Fitting a minibinder to a Bdellovibrio DUF222 domain

The site on this Bdellovibrio DUF222 domain-containing protein posed a problem of mixed chemistry. Its largely helical surface set arginines, lysines and acidic residues beside hydrophobic side chains, so a binder had to cover nonpolar surface without stranding charges. Nothing here was measured: all structures and effects on binding are predictions.

Target: MKIQFLSNEELEQNLKSLVKQERELLSVILEHIQEVERRKLYLKMAYPSLFEYLTKNLGYSAGSAQRRIDAARLSKEIPELSAALETGALNLSQVSLVQKALRQNKKEAKISINTDEKRELLNHLAGKSFEESQVLVAQAFNMEVLTASKVQHQADASVRLELSFTRTQWEKLEQMRMLL

Starting binder, 76 residues: SRLREAIYDILAELKAALMRQMPPGDVHDFFAELRANTSPDSEAGRIVREVLDEFMAELQRRVEREADEDRDDDDD

Predicted complex (target, then binder):
């Protein structure tokens, strides 16, 4: 049946159902990624890393692969994360934001936070926008807030970036554009 | 060359700004799109594509290193 002939109510219900199924598939994919990593199956398939297995064999972009690795790792530590991803209370971008902050905190020789603290942070992010999540994560790790006021979410769940350049940086970019 | 150095400096500043705001995998994807939108028909365009290829390879290695560091804490 053609989508254009659906009533508004049918279209909404169909899309809600499809989105739910998509989130459930994500959860199953993350479980499979965990098992691929546990077995180091990517090595048997001649890939040097899980990341290359996801990008080169399965066709994920670098960002998509990183988000799925981060989510798979964190959901192994915090099993209730899988349910939050299935309901949409959290998304992969929020999980990766947390993992990035955890890596930065560890590099700066700050005290690592424990599993319960990670769980509480994730609970605070549930239902928040990405911009709100950046602020909350920065506060939790006592980090400077990024220029997050220039990051905007689009209606299609994409992200628009606004970057600030000095006049000198901008002139170099304009010079490059003229050469292209 | 002077042209390559100028292009490299501009793109390196862009990379640094993006890395402050997003994970390295997302920076890689941004550069992949920029590369796809850069014409190979001019010397400058070819140089941009070459520099972006270098940055994307570096970013991929960084994502892999970060993933390995996370996994090592969970072994045994």
């Amino acid at each position: 049946m053609k989508i254009q002939f659906l009533s508004n109510e049918e279209l909404e219900q169909n899309l809600k159902s499809l989105v739910k199924q998509e989130r459930e598939l994500l959860s199953v994919i993350l479980e499979h990624i965990q098992e691929v990593e546990r077995r180091k199956l990517y090595l048997k398939m001649a890939y040097p890393s899980l990341f290359e297995y996801l990008t080169k064999n399965l066709g994920y972009s670098a960002g998509s692969a990183q988000r799925r690795i981060d989510a798979a790792r964190l959901s192994k530590e915090i099993p209730e994360l899988s349910a939050a991803l299935e309901t949409g209370a959290l998304n992969l971008s929020q999980v990766s934001l947390v993992q990035k902050a955890l890596r930065q905190n560890k590099k700066e020789a700050k005290i690592s936070i424990n599993t319960d603290e990670k769980r509480e942070l994730l609970n605070h992010l549930a239902g928040k926008s990405f911009e709100e999540s950046q602020v909350l994560v920065a506060q939790a790790f006592n980090m400077e807030v990024l220029t997050a006021s220039k990051v905007q979410h689009q209606a299609d769940a994409s992200v628009r970036l606004e970057l600030s350049f000095t006049r000198t940086q901008w002139e170099k970019l304009e010079q490059m554009r003229m050469l292209l | 060359s002077r042209l390559r150095e100028a292009i490299y400096d501009i793109l390196a500043e862009l990379k640094a700004a993006l890395m402050r705001q997003m994970p390295p995998g997302d920076v890689h994807d941004f550069f992949a799109e920029l590369r796809a939108n850069t014409s190979p028909d001019s010397e400058a365009g070819r140089i941009v594509r070459e520099v972006l290829d270098e940055f994307m390879a570096e970013l991929q290695r960084r994502v892999e290193r970060e993933a390995d560091e996370d996994r090592d804490d969970d072994d045994d």

Each mutant was compared with the parent sequence, meaning the best design up to that point.

The first mutant was A17->N + Q21->L + E66->D. Binder A17 had no stable contact, Q21 grazed target Q134, L146, L161 and E162, and E66 hydrogen-bonded to target Q66 and paired with target R103. Predicted binding improved, and this became the parent sequence. N17 brushed target S164 and F165, L21 brushed target L163, and D66 kept the salt bridge but dropped the hydrogen bond. These modest changes did not explain the gain.

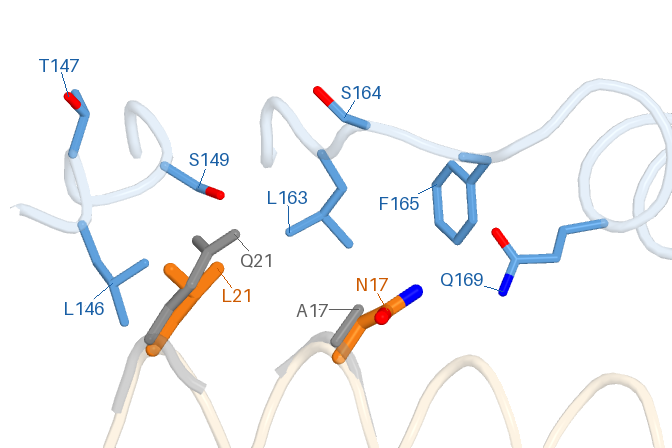
Q21->L and A17->N near target L146, L163, S164 and F165, with old side chains gray, new ones orange and target residues blue. Here and below, any dashes link polar atoms that lie close in one sampled model; the discussion ignores those that don't recur across predictions.

G25->W replaced a helix 2 glycine whose backbone hydrogen-bonded to target G63 and Q66. On its own, it appeared to disfavor predicted binding strongly. The mutant could not be placed reliably on the target, probably because such a close backbone approach left no room for an indole ring.

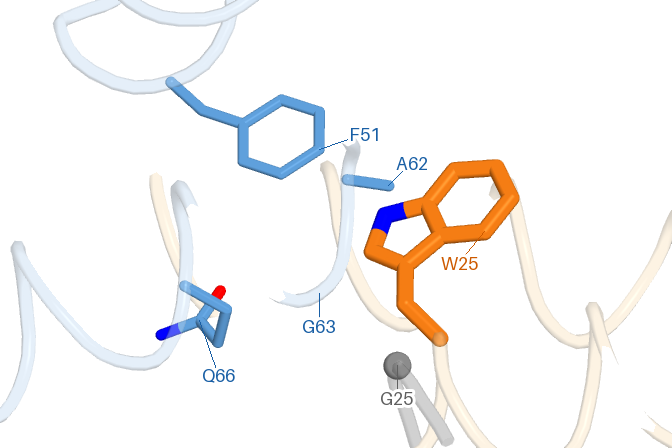
G25->W with target F51, A62, G63 and Q66.

M19->L changed a helix 1 methionine that only skimmed target K100. The modelled interaction was essentially unaffected. L19 hydrogen-bonded to that lysine through its backbone, which requires no particular side chain.

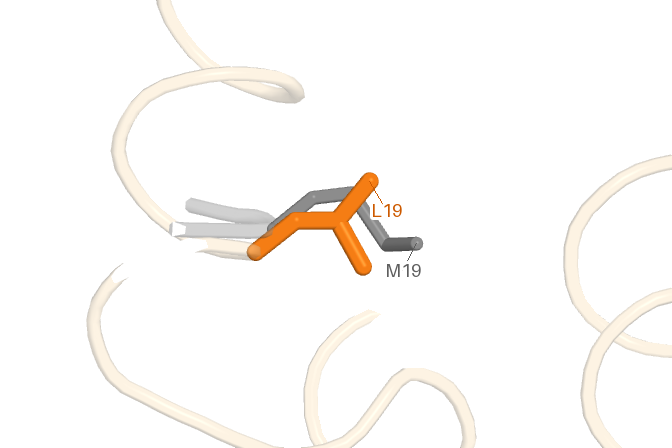
M19->L, with no target residue close enough to draw.

Next came F31->L, at a helix 2 position with no lasting target contact. Predicted binding held steady against the parent sequence. The leucine also stayed clear of the target, so the interface presumably had little stake in this ring.

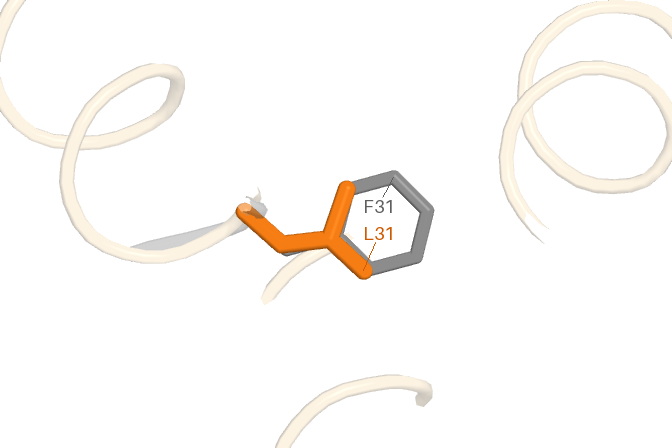
F31->L, with no target residue in drawing range.

V63->Y altered a helix 3 valine that rested against target F51 and Q66. Following the mutation, the complex showed impaired predicted binding. No dependable binding mode emerged, suggesting that a space suited to a compact, branched side chain could not accommodate a phenol ring.

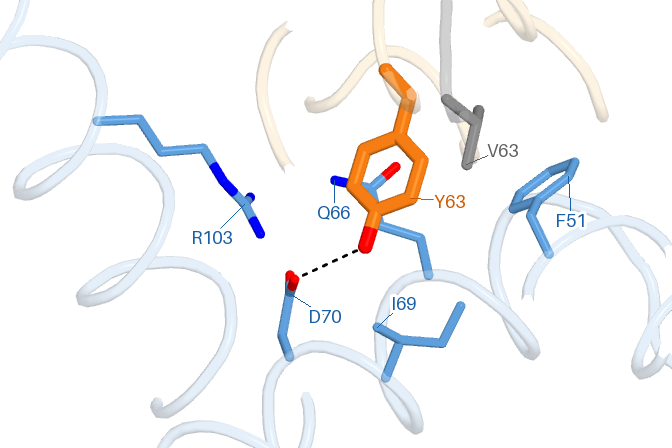
V63->Y among target F51, Q66, I69, D70 and R103.

N17->Q lengthened the amide that brushed target S164 and F165. It brought no real shift in computed binding. The glutamine found no regular partner, so those light touches probably contributed little.

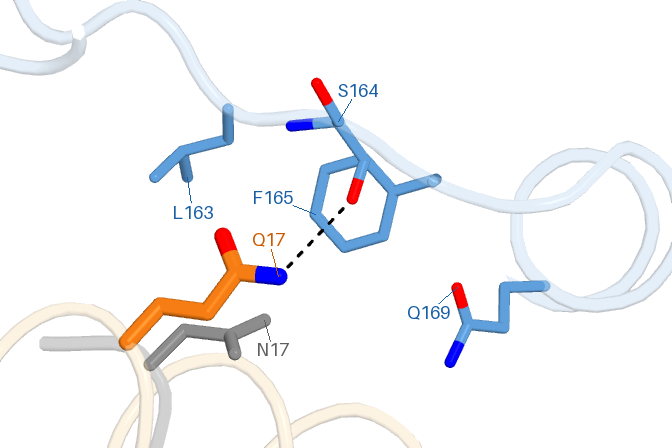
N17->Q near target L163, S164, F165 and Q169.

E13->D + L21->V + D66->N changed a glutamate hydrogen-bonded to target Q169, a leucine grazing target L163, and the aspartate paired with target R103. Together, they appeared to disfavor predicted binding heavily, and the mutant's placement was uncertain. Shortening binder residue 13 may have put its partner out of reach, and neutralizing residue 66 ruled out its salt bridge, but no mutation could be blamed individually.

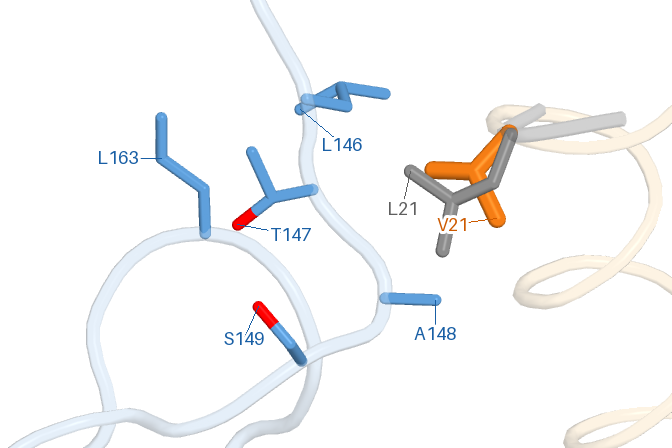
L21->V near target L146, A148 and L163.

A67->L enlarged a helix 3 alanine that just reached target I69 and R73. The modelled interaction benefited greatly, and the mutant became the parent sequence. L67 nestled against target F51 and I69, with a backbone hydrogen bond to target R73. The binder shifted, giving up the D66 salt bridge to target R103 and the packing of I10 on target L173 and of E64 on target S49. Covering a hydrophobic patch that a methyl group had left open apparently outweighed those losses.

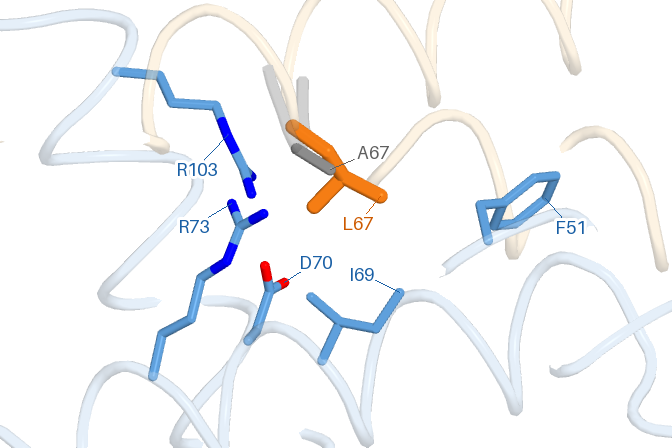
A67->L with target F51, I69 and R73.

P24->A replaced the proline at the start of helix 2, which leaned on target Q66. Predicted binding improved over the parent sequence, and the alanine was carried forward. It touched that glutamine only lightly, while binder D70 traded packing against target R103 for a hydrogen bond to target Q99. Removing the rigid ring may have let the neighboring backbone settle better, though the local contacts did not show why it helped.

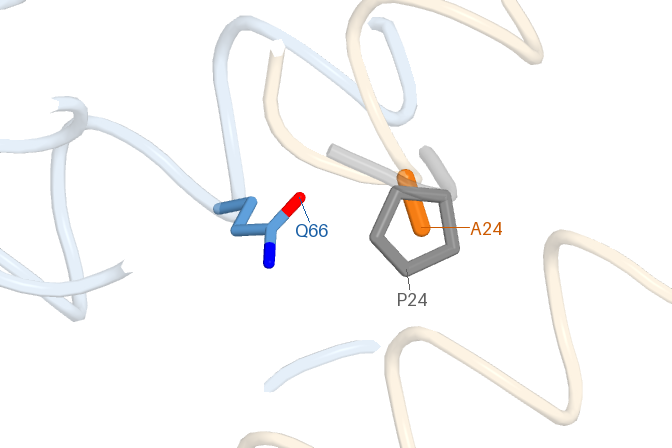
P24->A beside target Q66.

In L21->V + A24->P + D66->E, the outgoing leucine skimmed target L97, F130 and Q134, the alanine grazed target Q66, and the aspartate lay against target R103. The complex then showed impaired predicted binding. V21 packed against target L146 and A148, and both P24 and E66 regained their contacts with target Q66, but binder E69 and D70 lost hydrogen bonds to target K106 and Q99. The decline fitted the earlier preference for alanine over proline, without isolating it.

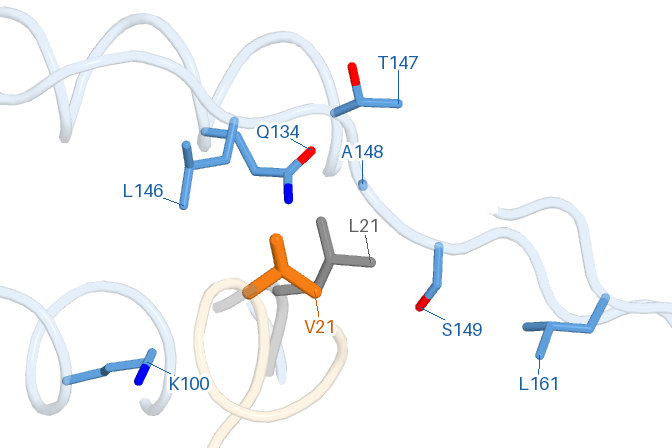
L21->V near target Q134, L146 and A148.

A6->M extended a helix 1 alanine that had no consistent target contact. Computed binding stayed about the same. The methionine merely brushed target Q175 and L179, probably burying too little surface to matter.

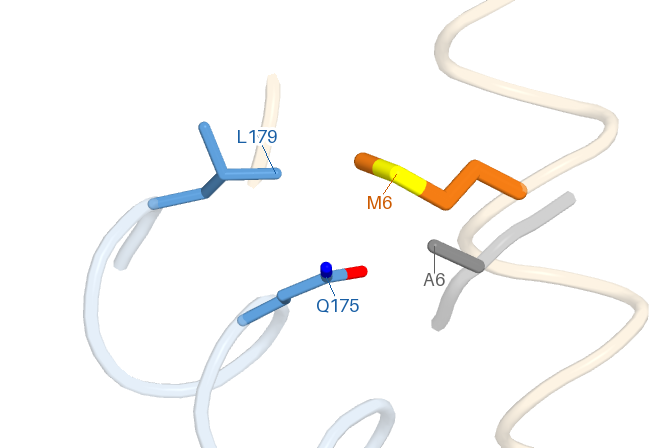
A6->M near target Q175 and L179.

L18->F + A24->V + L67->N changed a leucine without stable target contact, the alanine beside target Q66, and the leucine covering target F51 and I69. As a set, they appeared to disfavor predicted binding sharply. In a shifted pose, F18 met target L173 and M176, and V24 still grazed target Q66. N67 kept its backbone bond and its contact with target I69 but lost F51. A polar amide on that hydrophobic patch was a plausible culprit, although the other mutations may have contributed.

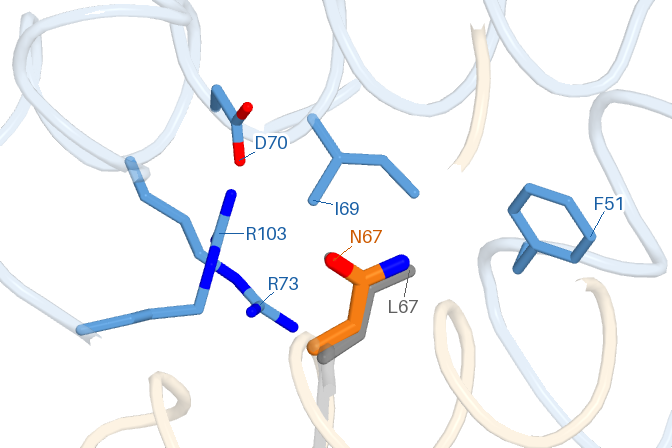
L67->N with target F51, I69 and R73.

A24->E + D26->S + L67->Q replaced the same alanine and leucine at binder positions 24 and 67, plus the aspartate salt-bridged to target R67. The modelled interaction suffered badly. E24 brushed target Q66 and K100, S26 offered the arginine only a hydrogen bond, and Q67 lay against target R73, leaving both F51 and I69. Losing the ion pair and the hydrophobic cover could each have been costly.

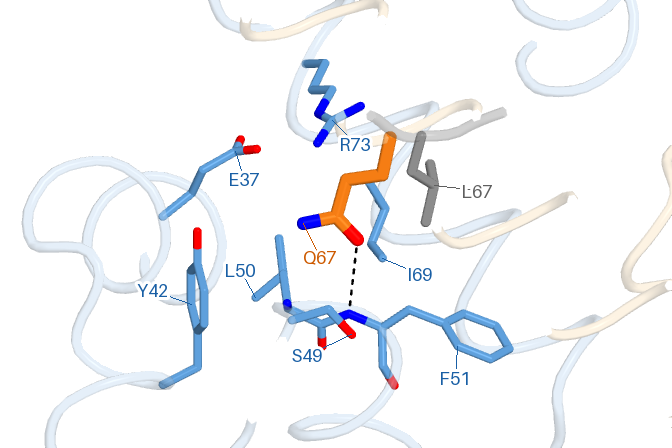
L67->Q with target F51, I69 and R73.

D68->E lengthened a helix 3 acid with no regular target partner. Predicted binding held level with the parent sequence. The glutamate preserved the charge and found no partner either, and extra packing along binder helices 1 and 2 brought no evident benefit.

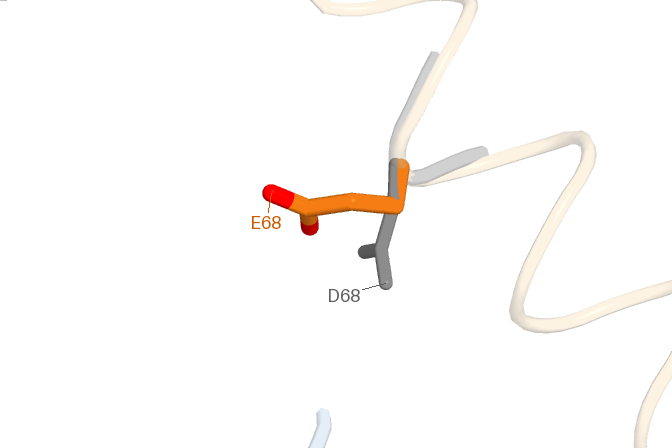
D68->E, with no target residue near enough to draw.

L3->I + D72->S + D73->E involved a leucine skimming target L179 and two tail aspartates skimming target K106. Afterward, the complex showed essentially unchanged predicted binding. I3 sat more firmly against target L179, while S72 and E73 made no lasting contact, suggesting that these ends of the binder were peripheral.

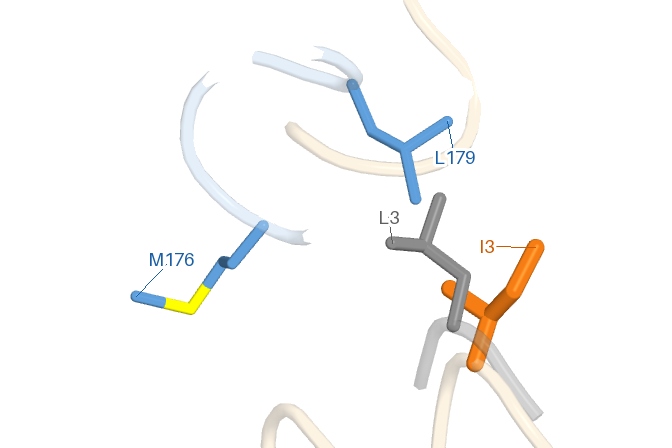
L3->I near target M176 and L179.

L18->M + Q60->T + D66->E changed a leucine with no stable target contact, a glutamine grazing target F51, and the aspartate against target R103. The result was no appreciable shift in computed binding. M18 and T60 behaved like their predecessors, and E66 added a hydrogen bond to target Q66. Either acid therefore seemed acceptable at binder position 66.

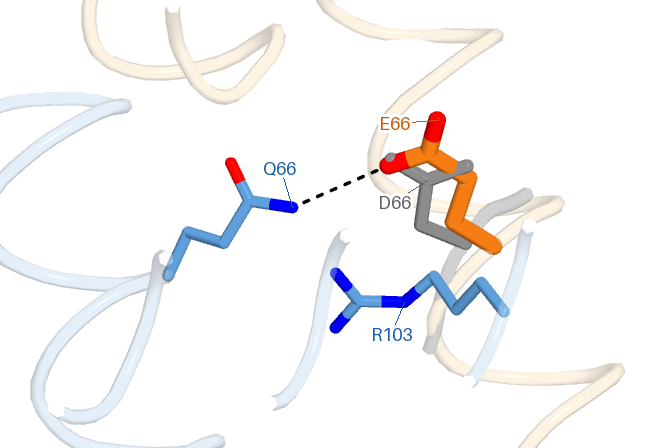
D66->E with target Q66 and R103.

L21->V + M22->A + D26->N altered the leucine skimming target L97, F130 and Q134, a loop methionine skimming target K100, and the aspartate paired with target R67. Jointly, they appeared to disfavor predicted binding. The pose moved, V21 and A22 made only glancing contacts, and N26 hydrogen-bonded to the arginine. The lost charge again offered a likely reason, though every mutant carrying V21 had also declined.

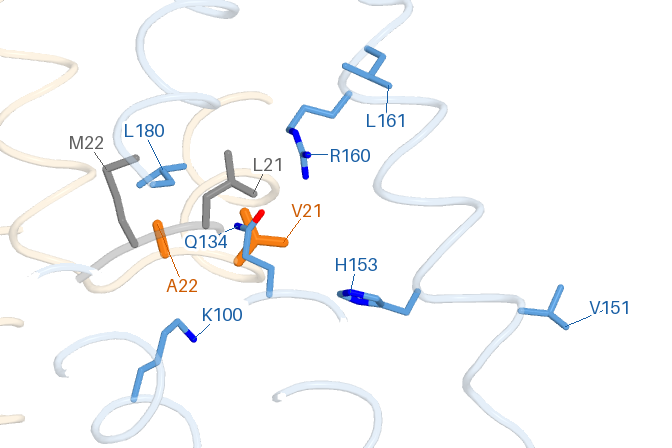
L21->V and M22->A near target K100, Q134 and L180.

D76->S changed the binder's C-terminal residue, which had no persistent target contact. The modelled interaction was practically unaffected. The serine also remained free, and salt bridges gained from binder D66 and E69 to target K107 gave no clear advantage, perhaps because they were exposed to solvent.

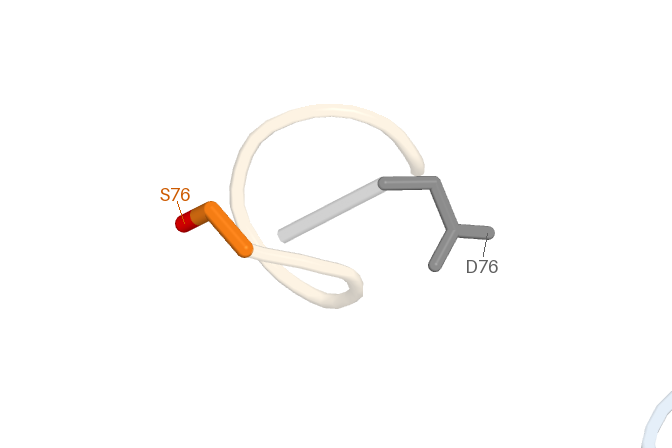
D76->S, with the old binder laid onto the new pose and no target residue close enough to draw.

The best design carried A17->N + Q21->L + P24->A + E66->D + A67->L. It was predicted to bind far better than the start, with a confidently modelled interface.

Final binder: SRLREAIYDILAELKANLMRLMPAGDVHDFFAELRANTSPDSEAGRIVREVLDEFMAELQRRVERDLDEDRDDDDD

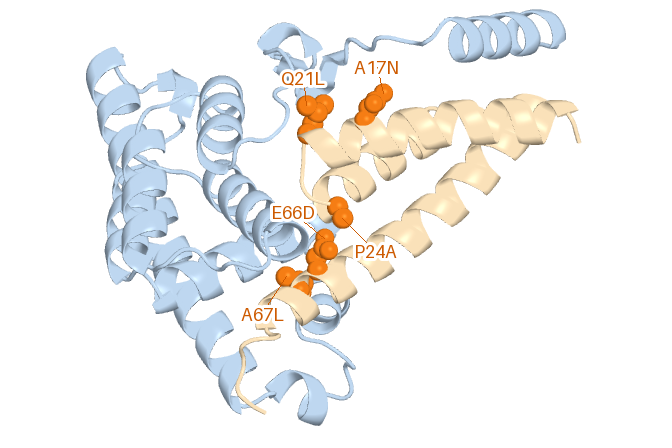
The final complex, with the target pale blue, the binder pale orange and side chains that differ from the start as orange spheres.

The predictions favored, above all, well-sized hydrophobic side chains on binder helix 3: leucine at 67 over target F51 and I69, and compact valine at 63 against target F51 and Q66. On helix 2 they favored alanine at 24 and glycine at 25, whose backbone met target G63 and Q66. Binder D29 hydrogen-bonded to target S61, A62 and G63, D70 paired with target R103, and I7 rested on target M176, although none of these was varied.

The substitutions to avoid, by the same predictions, were bulky aromatics at binder positions 25 and 63 and proline at 24. Evidence from combined mutations also argued, less firmly, against polar amides at 67, valine at 21, and neutralizing D26 opposite target R67. The changes tried at binder positions 6, 19, 31 and 68 and in the acidic tail made little predicted difference.